# Fitting a nanobody to a hydrophobic site on a Glutamicibacter protein

A phenylalanine projects from a helix at the heart of this site, with other aromatic and aliphatic side chains around it. It belongs to the target, a mycothiol-dependent maleylpyruvate isomerase metal-binding domain-containing protein from Glutamicibacter.

Target sequence: MRRIPAHEIWPMVHAERLALIDDLETLDAASWEVPSLCAGWSVHDVAAHLADNARTTFFRLFIAMAKAGFSLDRQNDNGVAEMKASAPEGTLQKLVEVAALRCTPPVPVASRLVEEIAHGEDIRRAVGLQRSYPKKALEPAIRYQAATPQGVGGAKELASKVQLCSQDGTFRLGIGPQIVGSRLELLMLLSGRGEHATGLSGPGMALVRQGA

Starting nanobody (VHH): QVQLVESGGGLVQPGGSLRLSCAASGFSEEEIERSVMGWFRQAPGQGLEAVAAILGGGGSTYYADSVKGRFTISRDNSKNTLYLQMNSLRAEDTAVYYCAAMVFLSEESFDFRFYWGQGTLVTVSS

Backbone model:
Amino acid sequence: MRRIPAHEIWPMVHAERLALIDDLETLDAASWEVPSLCAGWSVHDVAAHLADNARTTFFRLFIAMAKAGFSLDRQNDNGVAEMKASAPEGTLQKLVEVAALRCTPPVPVASRLVEEIAHGEDIRRAVGLQRSYPKKALEPAIRYQAATPQGVGGAKELASKVQLCSQDGTFRLGIGPQIVGSRLELLMLLSGRGEHATGLSGPGMALVRQGA
Amino acid sequence: QVQLVESGGGLVQPGGSLRLSCAASGFSEEEIERSVMGWFRQAPGQGLEAVAAILGGGGSTYYADSVKGRFTISRDNSKNTLYLQMNSLRAEDTAVYYCAAMVFLSEESFDFRFYWGQGTLVTVSS
């Protein structure tokens, strides 16, 4: 299976940023402060995190990790604090300002899709919004998470033991006992949000519960 | 295993120059291409400050505003050595200087390691 070129992925990343900005524009101030699916972060915090991600270069990450004492959690919290405005409108403006950027550390651009989709769901599910994501965006995001170690936010360890299958039968990844579900719910499982994933089935789910 | 060893610190007068070196070992060529190396410093009673950084694949550099025009970061690939040329030194440049490297272990994932040297003291004093 060929890797999708970066020039094809960046438009999908930008489309996801714009779609989330549109959704956030519909929220009242109280909704910005409800808890997201990301433990310890409100909807507002997740939005600030995405703005921080969109501007993150290798130099910025290097400096941030040094200051956070090599803790990705602390680096993320520091980035949230840096990008979070006092009011939602300010944070939304920062998202708009960074929406077209192509900043990334030296990793596949599909990692940027994962950030937008998974954190987009952390917001959308918390406030009762839904989005249909393109299969062309979901599949490279799933492949990226399946290759990424759990310690840095992926699920390589689980993915090496199961076969991931879409409900429509048109997407399969890996070898082993099957886990069947929509592409979005497969991505959520692989992104550490398995407790929020629904509609997953198959014998491979036994391996998920062992790792939980 | 990756090691970073700094040298070249010492006592220098204001307006003077000093060159710090950081000998790096244990990197593969692929890891060098996916790395950033740089210098941080910490003055007494102060937090950690980024001074300068350079991509392992070449080209791009970063400098803190406080050192732009006075400090130059460079790398000698044949010796796996990082340098910081410090000119026009001031008393506020007094600090322990740390070499650091951040290396992505694969081009396929967000998986990295971060390495520090032991630090070398630079004192700028009359």
């Amino acid at each position: 299976m060929r890797r999708i070129p970066a020039h094809e992925i960046w438009p999908m990343v930008h489309a996801e940023r714009l779609a989330l900005i549109d959704d956030l524009e519909t929220l009242d101030a109280a909704s910005w402060e409800v808890p997201s699916l990301c433990a310890g972060w409100s909807v507002h915090d997740v939005a600030a995190h995405l703005a921080d991600n969109a501007r993150t270069t290798f130099f910025r990450l290097f400096i941030a990790m040094a200051k956070a004492g090599f803790s990705l959690d602390r680096q993320n919290d520091n980035g949230v604090a840096e990008m979070k405005a006092s009011a939602p409108e300010g944070t939304l403006q920062k998202l708009v300002e960074v929406a077209a950027l192509r900043c990334t550390p030296p990793v596949p651009v599909a990692s940027r899709l994962v950030e937008e989709i998974a954190h987009g769901e952390d917001i959308r599910r918390a406030v009762g919004l839904q989005r249909s994501y393109p299969k062309k965006a979901l599949e490279p995001a799933i492949r990226y998470q399946a290759a990424t170690p759990q310690g840095v936010g992926g699920a390589k360890e689980l993915a090496s033991k199961v076969q991931l299958c879409s409900q429509d039968g048109t997407f399969r990844l890996g070898i082993g006992p099957q886990i069947v579900g929509s592409r979005l719910e497969l991505l959520m499982l692989l992104s550490g949000r398995g407790e929020h994933a629904t509609g997953l089935s198959g014998p491979g789910m036994a391996l998920v519960r062992q790792g939980a | 295993q990756v090691q970073l060893v700094e040298s070249g610190g010492g006592l220098v007068q204001p307006g003077g120059s000093l060159r710090l070196s950081c000998a790096a070992s244990g990197f593969s060529e692929e890891e060098i291409e996916r790395s950033v190396m740089g210098w941080f410093r910490q003055a007494p009673g102060q937090g950690l400050e980024a001074v300068a950084a350079i991509l392992g694949g070449g080209g791009s550099t970063y400098y803190a505003d406080s050192v732009k025009g006075r400090f130059t970061i460079s790398r000698d690939n044949s010796k796996n050595t990082l340098y910081l040329q410090m000119n026009s030194l001031r008393a506020e440049d007094t600090a322990v200087y740390y070499c650091a490297a951040m290396v992505f272990l694969s081009e396929e994932s967000f998986d990295f390691r971060f390495y520090w040297g032991q630090g070398t003291l630079v004192t700028v004093s009359s």

Nothing here is measured: all structures and outcomes are computed. Residues are numbered sequentially along each chain, with no antibody scheme, and every mutation is in the binder.

In the starting design, the binder's three variable loops (CDR1, CDR2 and CDR3) and part of its framework cover the target helix bearing that phenylalanine, Phe62. CDR3 also reaches the target loop from Pro105 to Val107. Each trial starts from the best design so far and is compared with it.

## Trial 1

Q: What does E108L do in CDR3?

A: The modelled interaction stays about the same, and the mutation is not kept. Binder Glu108 forms a salt bridge with target Arg3, whereas leucine rests against target Met1. Either the charge pair contributes little or the new hydrophobic contact makes up for it.

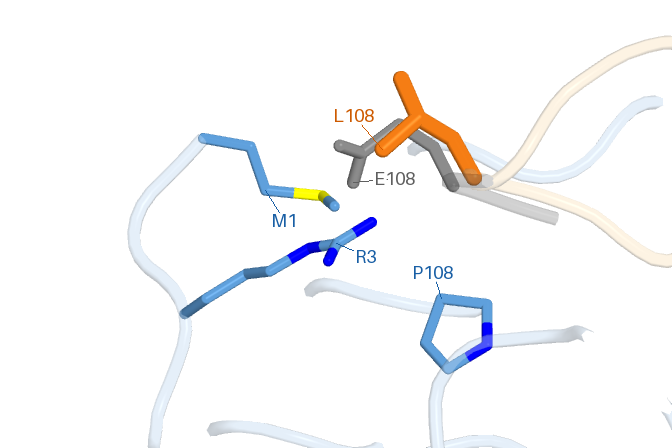
E108L is shown with the old side chain in gray, the new one in orange, and target Met1, Arg3 and Pro108 in blue. Throughout, dashed lines are the polar contacts of just the one model drawn; the text counts only contacts that most of the models share.

## Trial 2

Q: How do R34K in CDR1 and F110A in CDR3 fare together?

A: The pair is expected to hurt and is dropped. Binder Arg34 only grazes target Phe58, and lysine finds no lasting contact. Alanine at 110 keeps the backbone hydrogen bond to target Tyr144 but loses the ring's packing against target Leu61, Pro105 and Val107. The missing ring is the likelier cause, though neither mutation is tested alone.

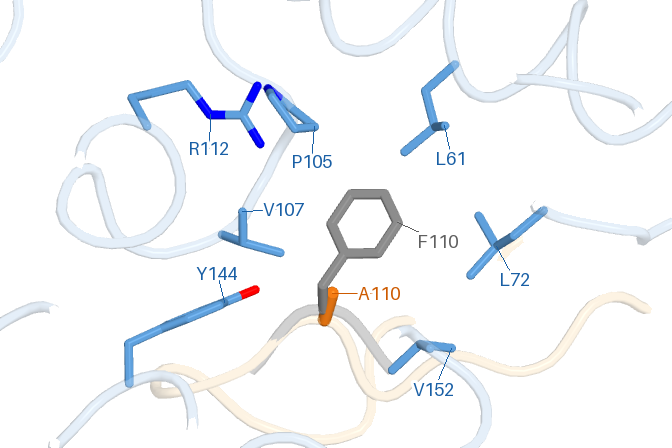
F110A is shown with target residues including Leu61, Pro105, Val107 and Tyr144.

## Trial 3

Q: What happens with F110L alone?

A: The modelled interaction gets weaker, so binder Phe110 stays. Leucine still meets target Pro105 and Val107, but loses Leu61 and the backbone hydrogen bond to Tyr144. Binder Leu48 also parts from target Ala66. Hydrophobicity alone seems insufficient at 110, where the reach and flat face of a ring probably matter.

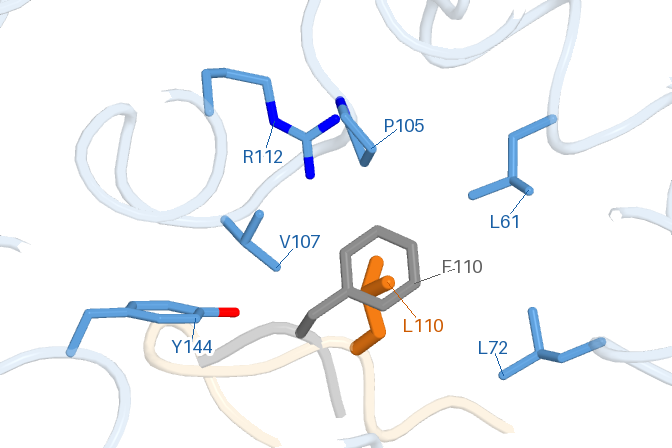
F110L appears among target residues including Leu61, Pro105, Val107 and Tyr144.

## Trial 4

Q: How does CDR1 respond to V36F?

A: This variant is expected to be a weaker binder and is set aside. Binder Val36 sits against target Phe58, Phe59 and Phe62; the ring gives up Phe59 and reaches Pro106. Meanwhile binder Leu55 loses target Phe59, and binder Met102 and Phe104 lose target Phe58. The extra bulk appears to push its neighbours off the helix.

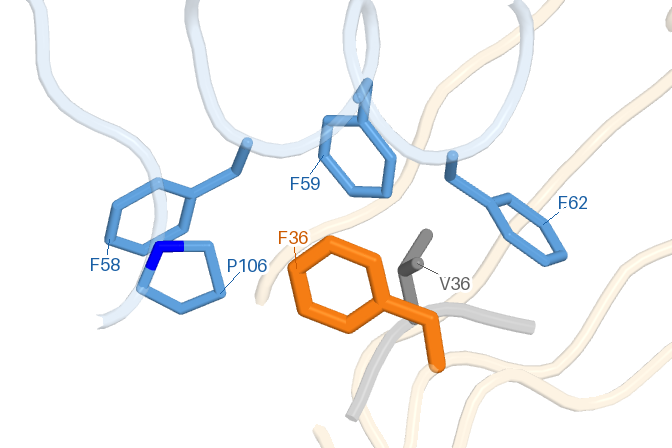
V36F is drawn beside target Phe58, Phe59, Phe62 and Pro106.

## Trial 5

Q: What comes of combining S106M and F114L in CDR3?

A: The calculation strongly disfavors the pair, and neither is kept. Beforehand, binder Ser106 brushes target Pro106, while binder Phe114 covers target Phe62, Met65, Ala66 and Phe70. The variant cannot be placed reliably on the target, so its contacts cannot explain the result.

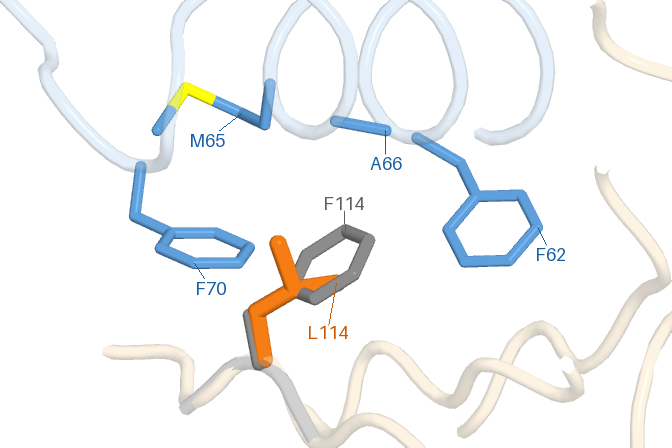
F114L is shown near target Phe62, Met65, Ala66 and Phe70, with the variant laid onto the earlier design's pose.

## Trial 6

Q: What is the effect of F112L in CDR3?

A: It is expected to help, and this becomes the best design so far. Binder Phe112 lies against target Met65 and Leu72, whereas leucine only skims Leu61 and Met65. Binder Met102 now reaches target Met65, which suggests that removing the ring lets the methionine settle against the helix.

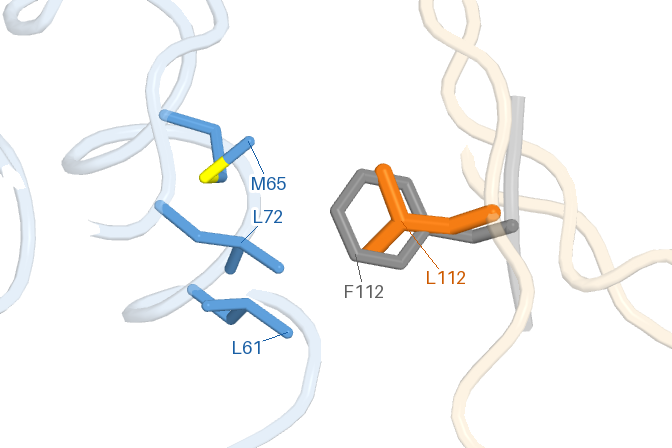
F112L is shown with target Leu61, Met65 and Leu72.

## Trial 7

Q: How does the design change with E108L and F114G, both in CDR3?

A: The modelled interaction gets stronger, and both mutations are carried forward. Binder Glu108 by now only brushes target Pro108, Tyr144 and Thr148, and leucine is similarly loose against Pro108 and Tyr144. Glycine at 114 gives up the ring's broad packing, leaving a faint touch on target Phe70, and binder Leu48 loses target Ala66. However, binder Met102 gains target Phe70. Room for that methionine may be the benefit, although F114G is never tested alone.

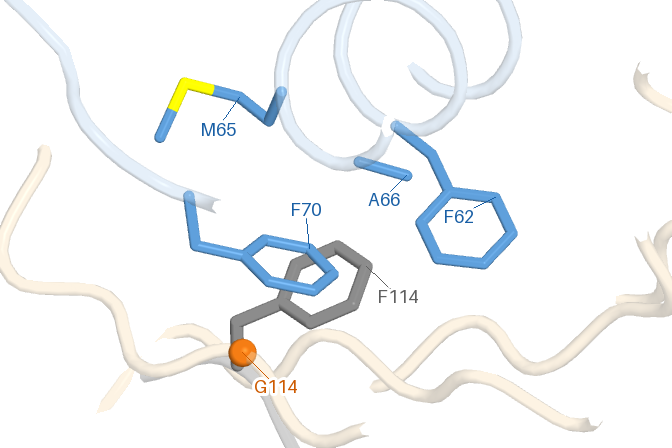
F114G appears beside target Phe62, Met65, Ala66 and Phe70.

## Trial 8

Q: What does F104Y, which adds a hydroxyl in CDR3, do?

A: It is disfavored by the calculation and is not kept. Like binder Phe104, tyrosine contacts target Phe58, Pro106 and Val107, but it loses Leu61. A polar hydroxyl is probably a poor match for these nonpolar surroundings.

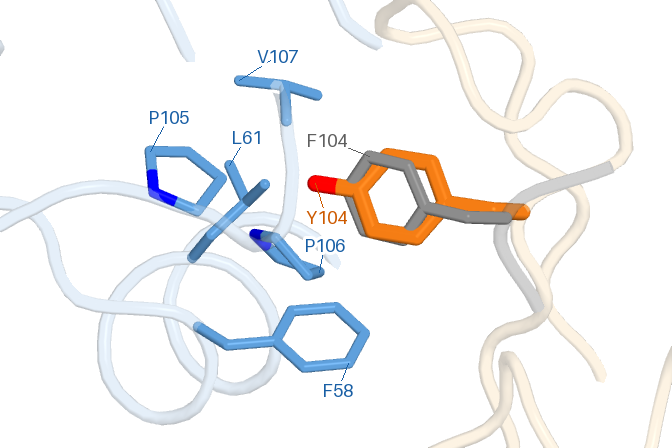
F104Y is drawn with target Phe58, Leu61, Pro105, Pro106 and Val107.

## Trial 9

Q: How does G38Y in CDR1 fare?

A: The variant is expected to be a much weaker binder, so glycine stays. Binder Gly38 lies just within reach of target Phe62, and with tyrosine no dependable arrangement of the complex emerges. A large side chain here may occupy space that the target's ring needs.

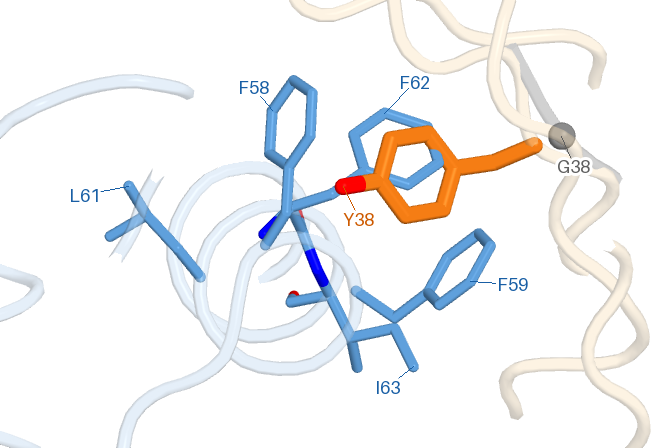
G38Y is shown near target Phe58, Phe59, Leu61, Phe62 and Ile63, with the variant laid onto the earlier design's pose.

## Trial 10

Q: What follows from M102V in CDR3?

A: The modelled interaction gets far weaker, and the mutation is discarded. Binder Met102 spans target Phe58, Leu61, Phe62, Met65 and Phe70, while valine reaches only Phe62 and Phe70. Binder Phe104 also loses target Val107. A long, flexible side chain apparently follows this surface in a way that a short, branched one cannot.

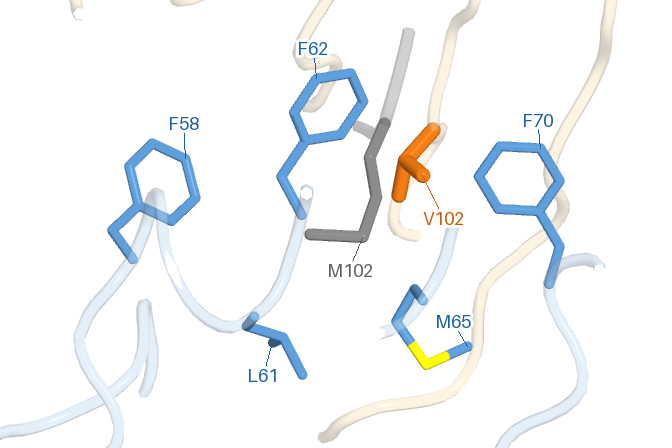
M102V is shown among target Phe58, Leu61, Phe62, Met65 and Phe70.

## Trial 11

Q: What about the adjacent CDR3 mutations A101W and M102N?

A: Together they are expected to hurt greatly, and both are dropped. Binder Ala101 lightly touches target Phe62 and Phe70, next to the extensive packing of binder Met102. The variant's placement is too uncertain to read contacts from. Crowding by tryptophan, a polar asparagine in a hydrophobic patch, or both could be responsible.

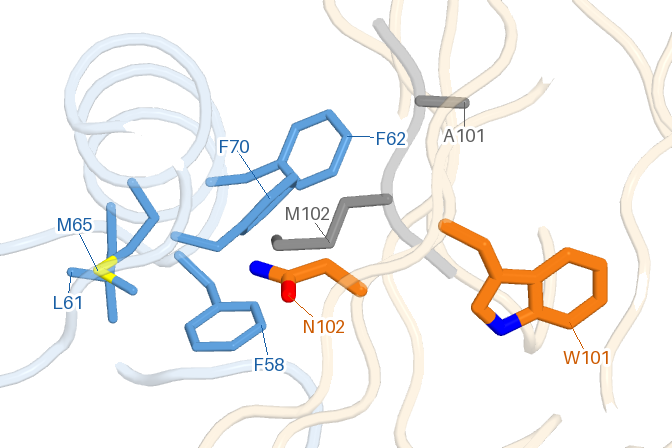
M102N and A101W appear with target Phe58, Leu61, Phe62, Met65 and Phe70.

## Trial 12

Q: How do F110V and D111F in CDR3 compare with the best design so far?

A: The calculation disfavors them, so neither is kept. Binder Phe110 presses against target Leu61, Pro105 and Val107, whereas valine holds no stable contact. At binder position 111, phenylalanine turns a glancing touch on target Val152 into packing. A ring there does not seem to replace one at 110.

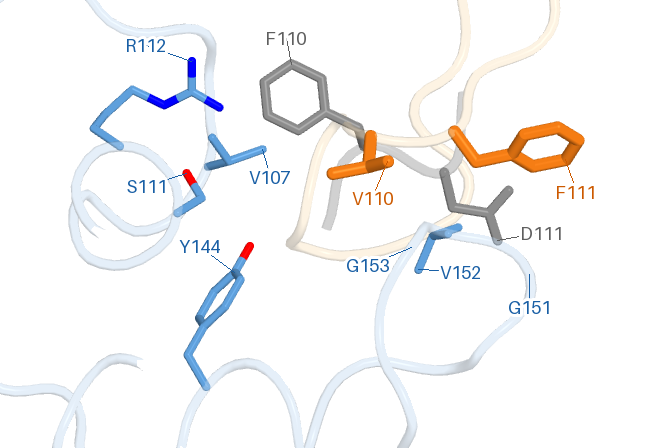
F110V and D111F are drawn with target residues including Val107, Arg112, Tyr144 and Val152.

## Trial 13

Q: What does G114L do in CDR3?

A: A much weaker binder is expected, and binder Gly114 remains. Glycine hardly meets target Phe70, while leucine lies against Phe62, Ala66 and Phe70. Yet binder Met102 loses its own contact with target Phe70, so the two side chains may compete for space. More contact at one position need not improve the whole interface.

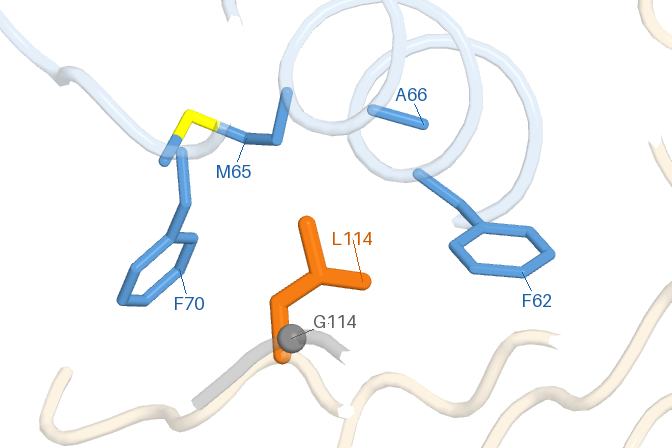
G114L is shown beside target Phe62, Met65, Ala66 and Phe70.

## Trial 14

Q: How does CDR2 respond to A53M with T61V?

A: Predicted binding is essentially unchanged, and the pair is not adopted. Methionine keeps binder Ala53's contacts with target Phe59 and Phe62 and adds Ile63. Binder position 61 only grazes target Phe59 with either side chain, and binder Asp111 gains packing against target Val152. The contacts do not explain why these additions bring no benefit.

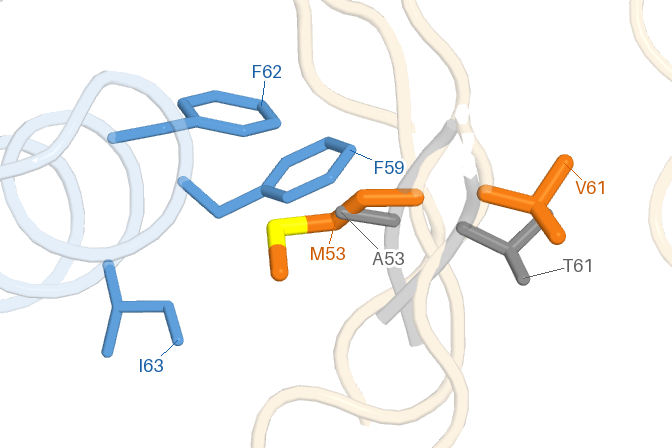
A53M and T61V appear with target Phe59, Phe62 and Ile63.

## Trial 15

Q: What results from V36I in CDR1 and S109G in CDR3?

A: The pair is favored by the calculation and is carried forward. Isoleucine keeps valine's contacts with target Phe58, Phe59 and Phe62, perhaps filling the space more fully. Binder position 109 trades packing against target Thr148 for a backbone hydrogen bond to Tyr144, possibly through glycine's greater backbone freedom. Binder Leu108 now settles against target Tyr144 and Ala147, and binder Asp111 against target Val152. Either mutation, or both, could supply the gain.

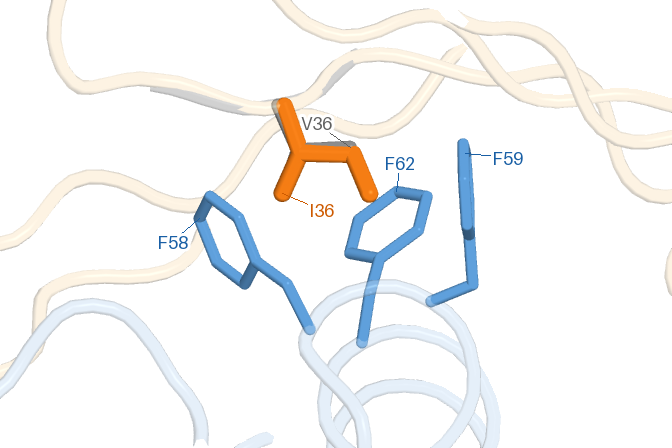
V36I is drawn with target Phe58, Phe59 and Phe62.

## Trial 16

Q: What happens when CDR3 takes M102F and L112W?

A: The combination is heavily disfavored by the calculation and is set aside. Before the change, binder Met102 stretches from target Phe58 to Phe70, and binder Leu112 skims target Leu61 and Met65. The variant yields no trustworthy binding geometry, so overcrowding by the new rings is only a plausible guess.

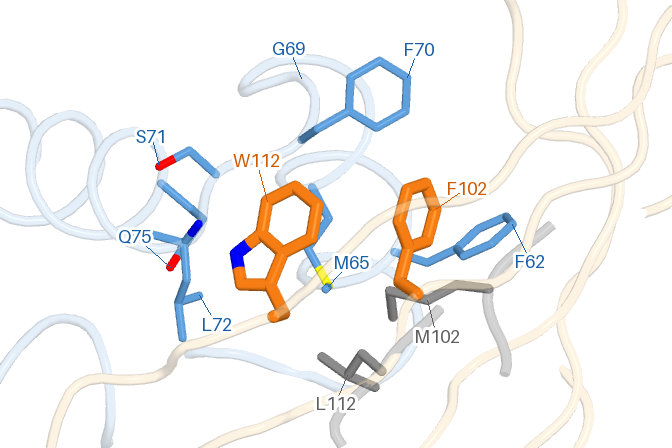
M102F and L112W are shown with target residues including Phe62, Met65, Phe70 and Leu72.

## Trial 17

Q: How do G109I and L112R in CDR3 fare?

A: The modelled interaction gets much weaker, and neither is kept. Isoleucine loses binder Gly109's hydrogen bond and only brushes target Val107, Tyr144, Thr148 and Val152. Arginine contacts target Met65 more fully than leucine does, but brings a charge to a nonpolar surface. Binder Phe104 loses target Val107, and binder Leu108 loses target Tyr144 and Ala147, suggesting a loop shift that either mutation could cause.

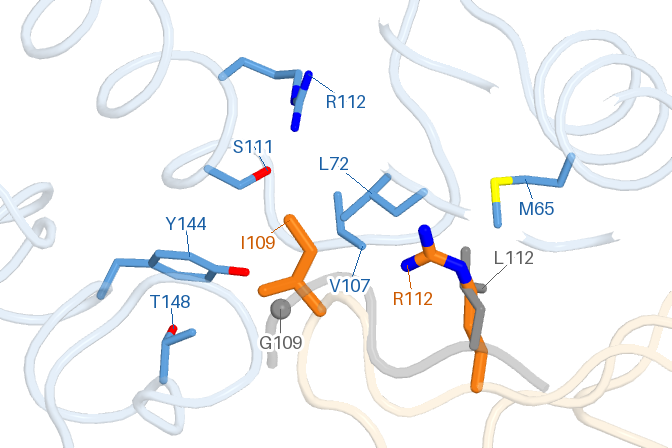
G109I and L112R appear with target residues including Met65, Val107, Tyr144 and Thr148.

## Trial 18

Q: What is the effect of G114M in CDR3?

A: It is expected to hurt severely, so glycine stays. Methionine replaces a faint touch on target Phe70 with packing across Phe62, Met65, Ala66 and Phe70. Binder Phe110 also gains target Val152, and binder Leu112 gains target Phe70. In exchange, binder Met102 loses target Phe70, binder Phe110 loses target Leu61, and binder Gly109 loses its hydrogen bond to target Tyr144. As with leucine, the added side chain seems to displace more useful contacts.

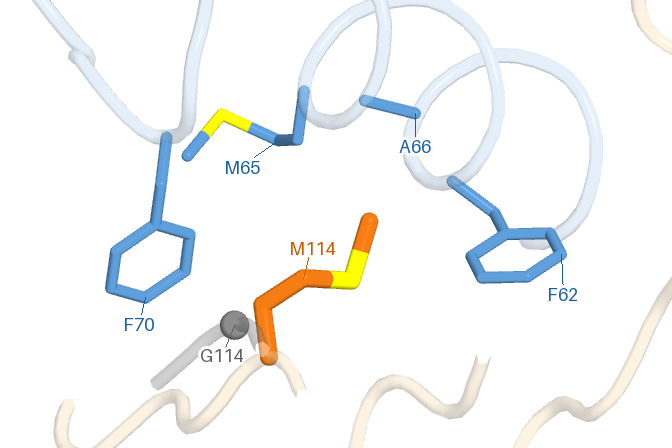
G114M is drawn beside target Phe62, Met65, Ala66 and Phe70.

## The final design

The overall best design comes from trial 15 and carries V36I, E108L, S109G, F112L and F114G. It is expected to be a much stronger binder than the starting design, and its interface is predicted with confidence.

Final sequence: QVQLVESGGGLVQPGGSLRLSCAASGFSEEEIERSIMGWFRQAPGQGLEAVAAILGGGGSTYYADSVKGRFTISRDNSKNTLYLQMNSLRAEDTAVYYCAAMVFLSELGFDLRGYWGQGTLVTVSS

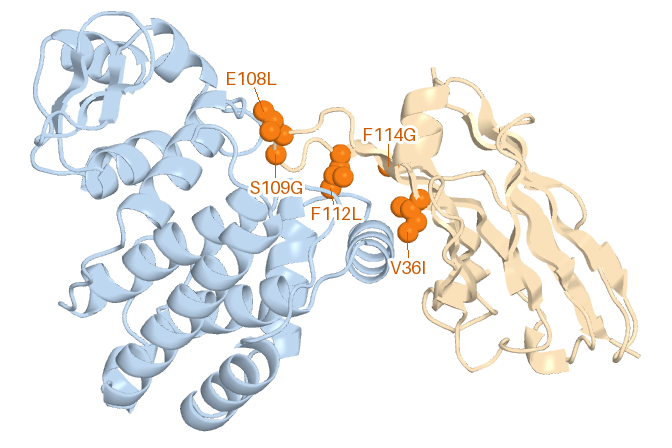
The whole final complex is shown with the target in pale blue, the binder in pale orange, and the side chains that differ from the start as orange spheres.

## What this target wants from a binder

The predictions favor a closely fitted hydrophobic surface over the target helix. At its centre, binder Met102 lays a long, flexible side chain across target Phe58, Leu61, Phe62, Met65 and Phe70. Binder position 36 suits a modest branched residue, valine or isoleucine. Binder Phe40, Leu55, Tyr62 and Trp116 extend the cover, though no trial tests them.

Against the target loop from Pro105 to Val107, the calculation prefers phenylalanine at binder positions 104 and 110. Near target Tyr144, the favored design uses packing from binder Leu108 and a backbone hydrogen bond from binder Gly109, although neither mutation is shown to help alone.

The predictions also favor leaving room, with glycine at binder positions 38 and 114 and leucine in place of phenylalanine at 112. They argue against rings at 36 or 38, a short branched residue at 102, a hydroxyl at 104, smaller side chains at 110, and leucine or methionine at 114. On this surface, a larger side chain is best avoided when its new contacts come at its neighbours' expense.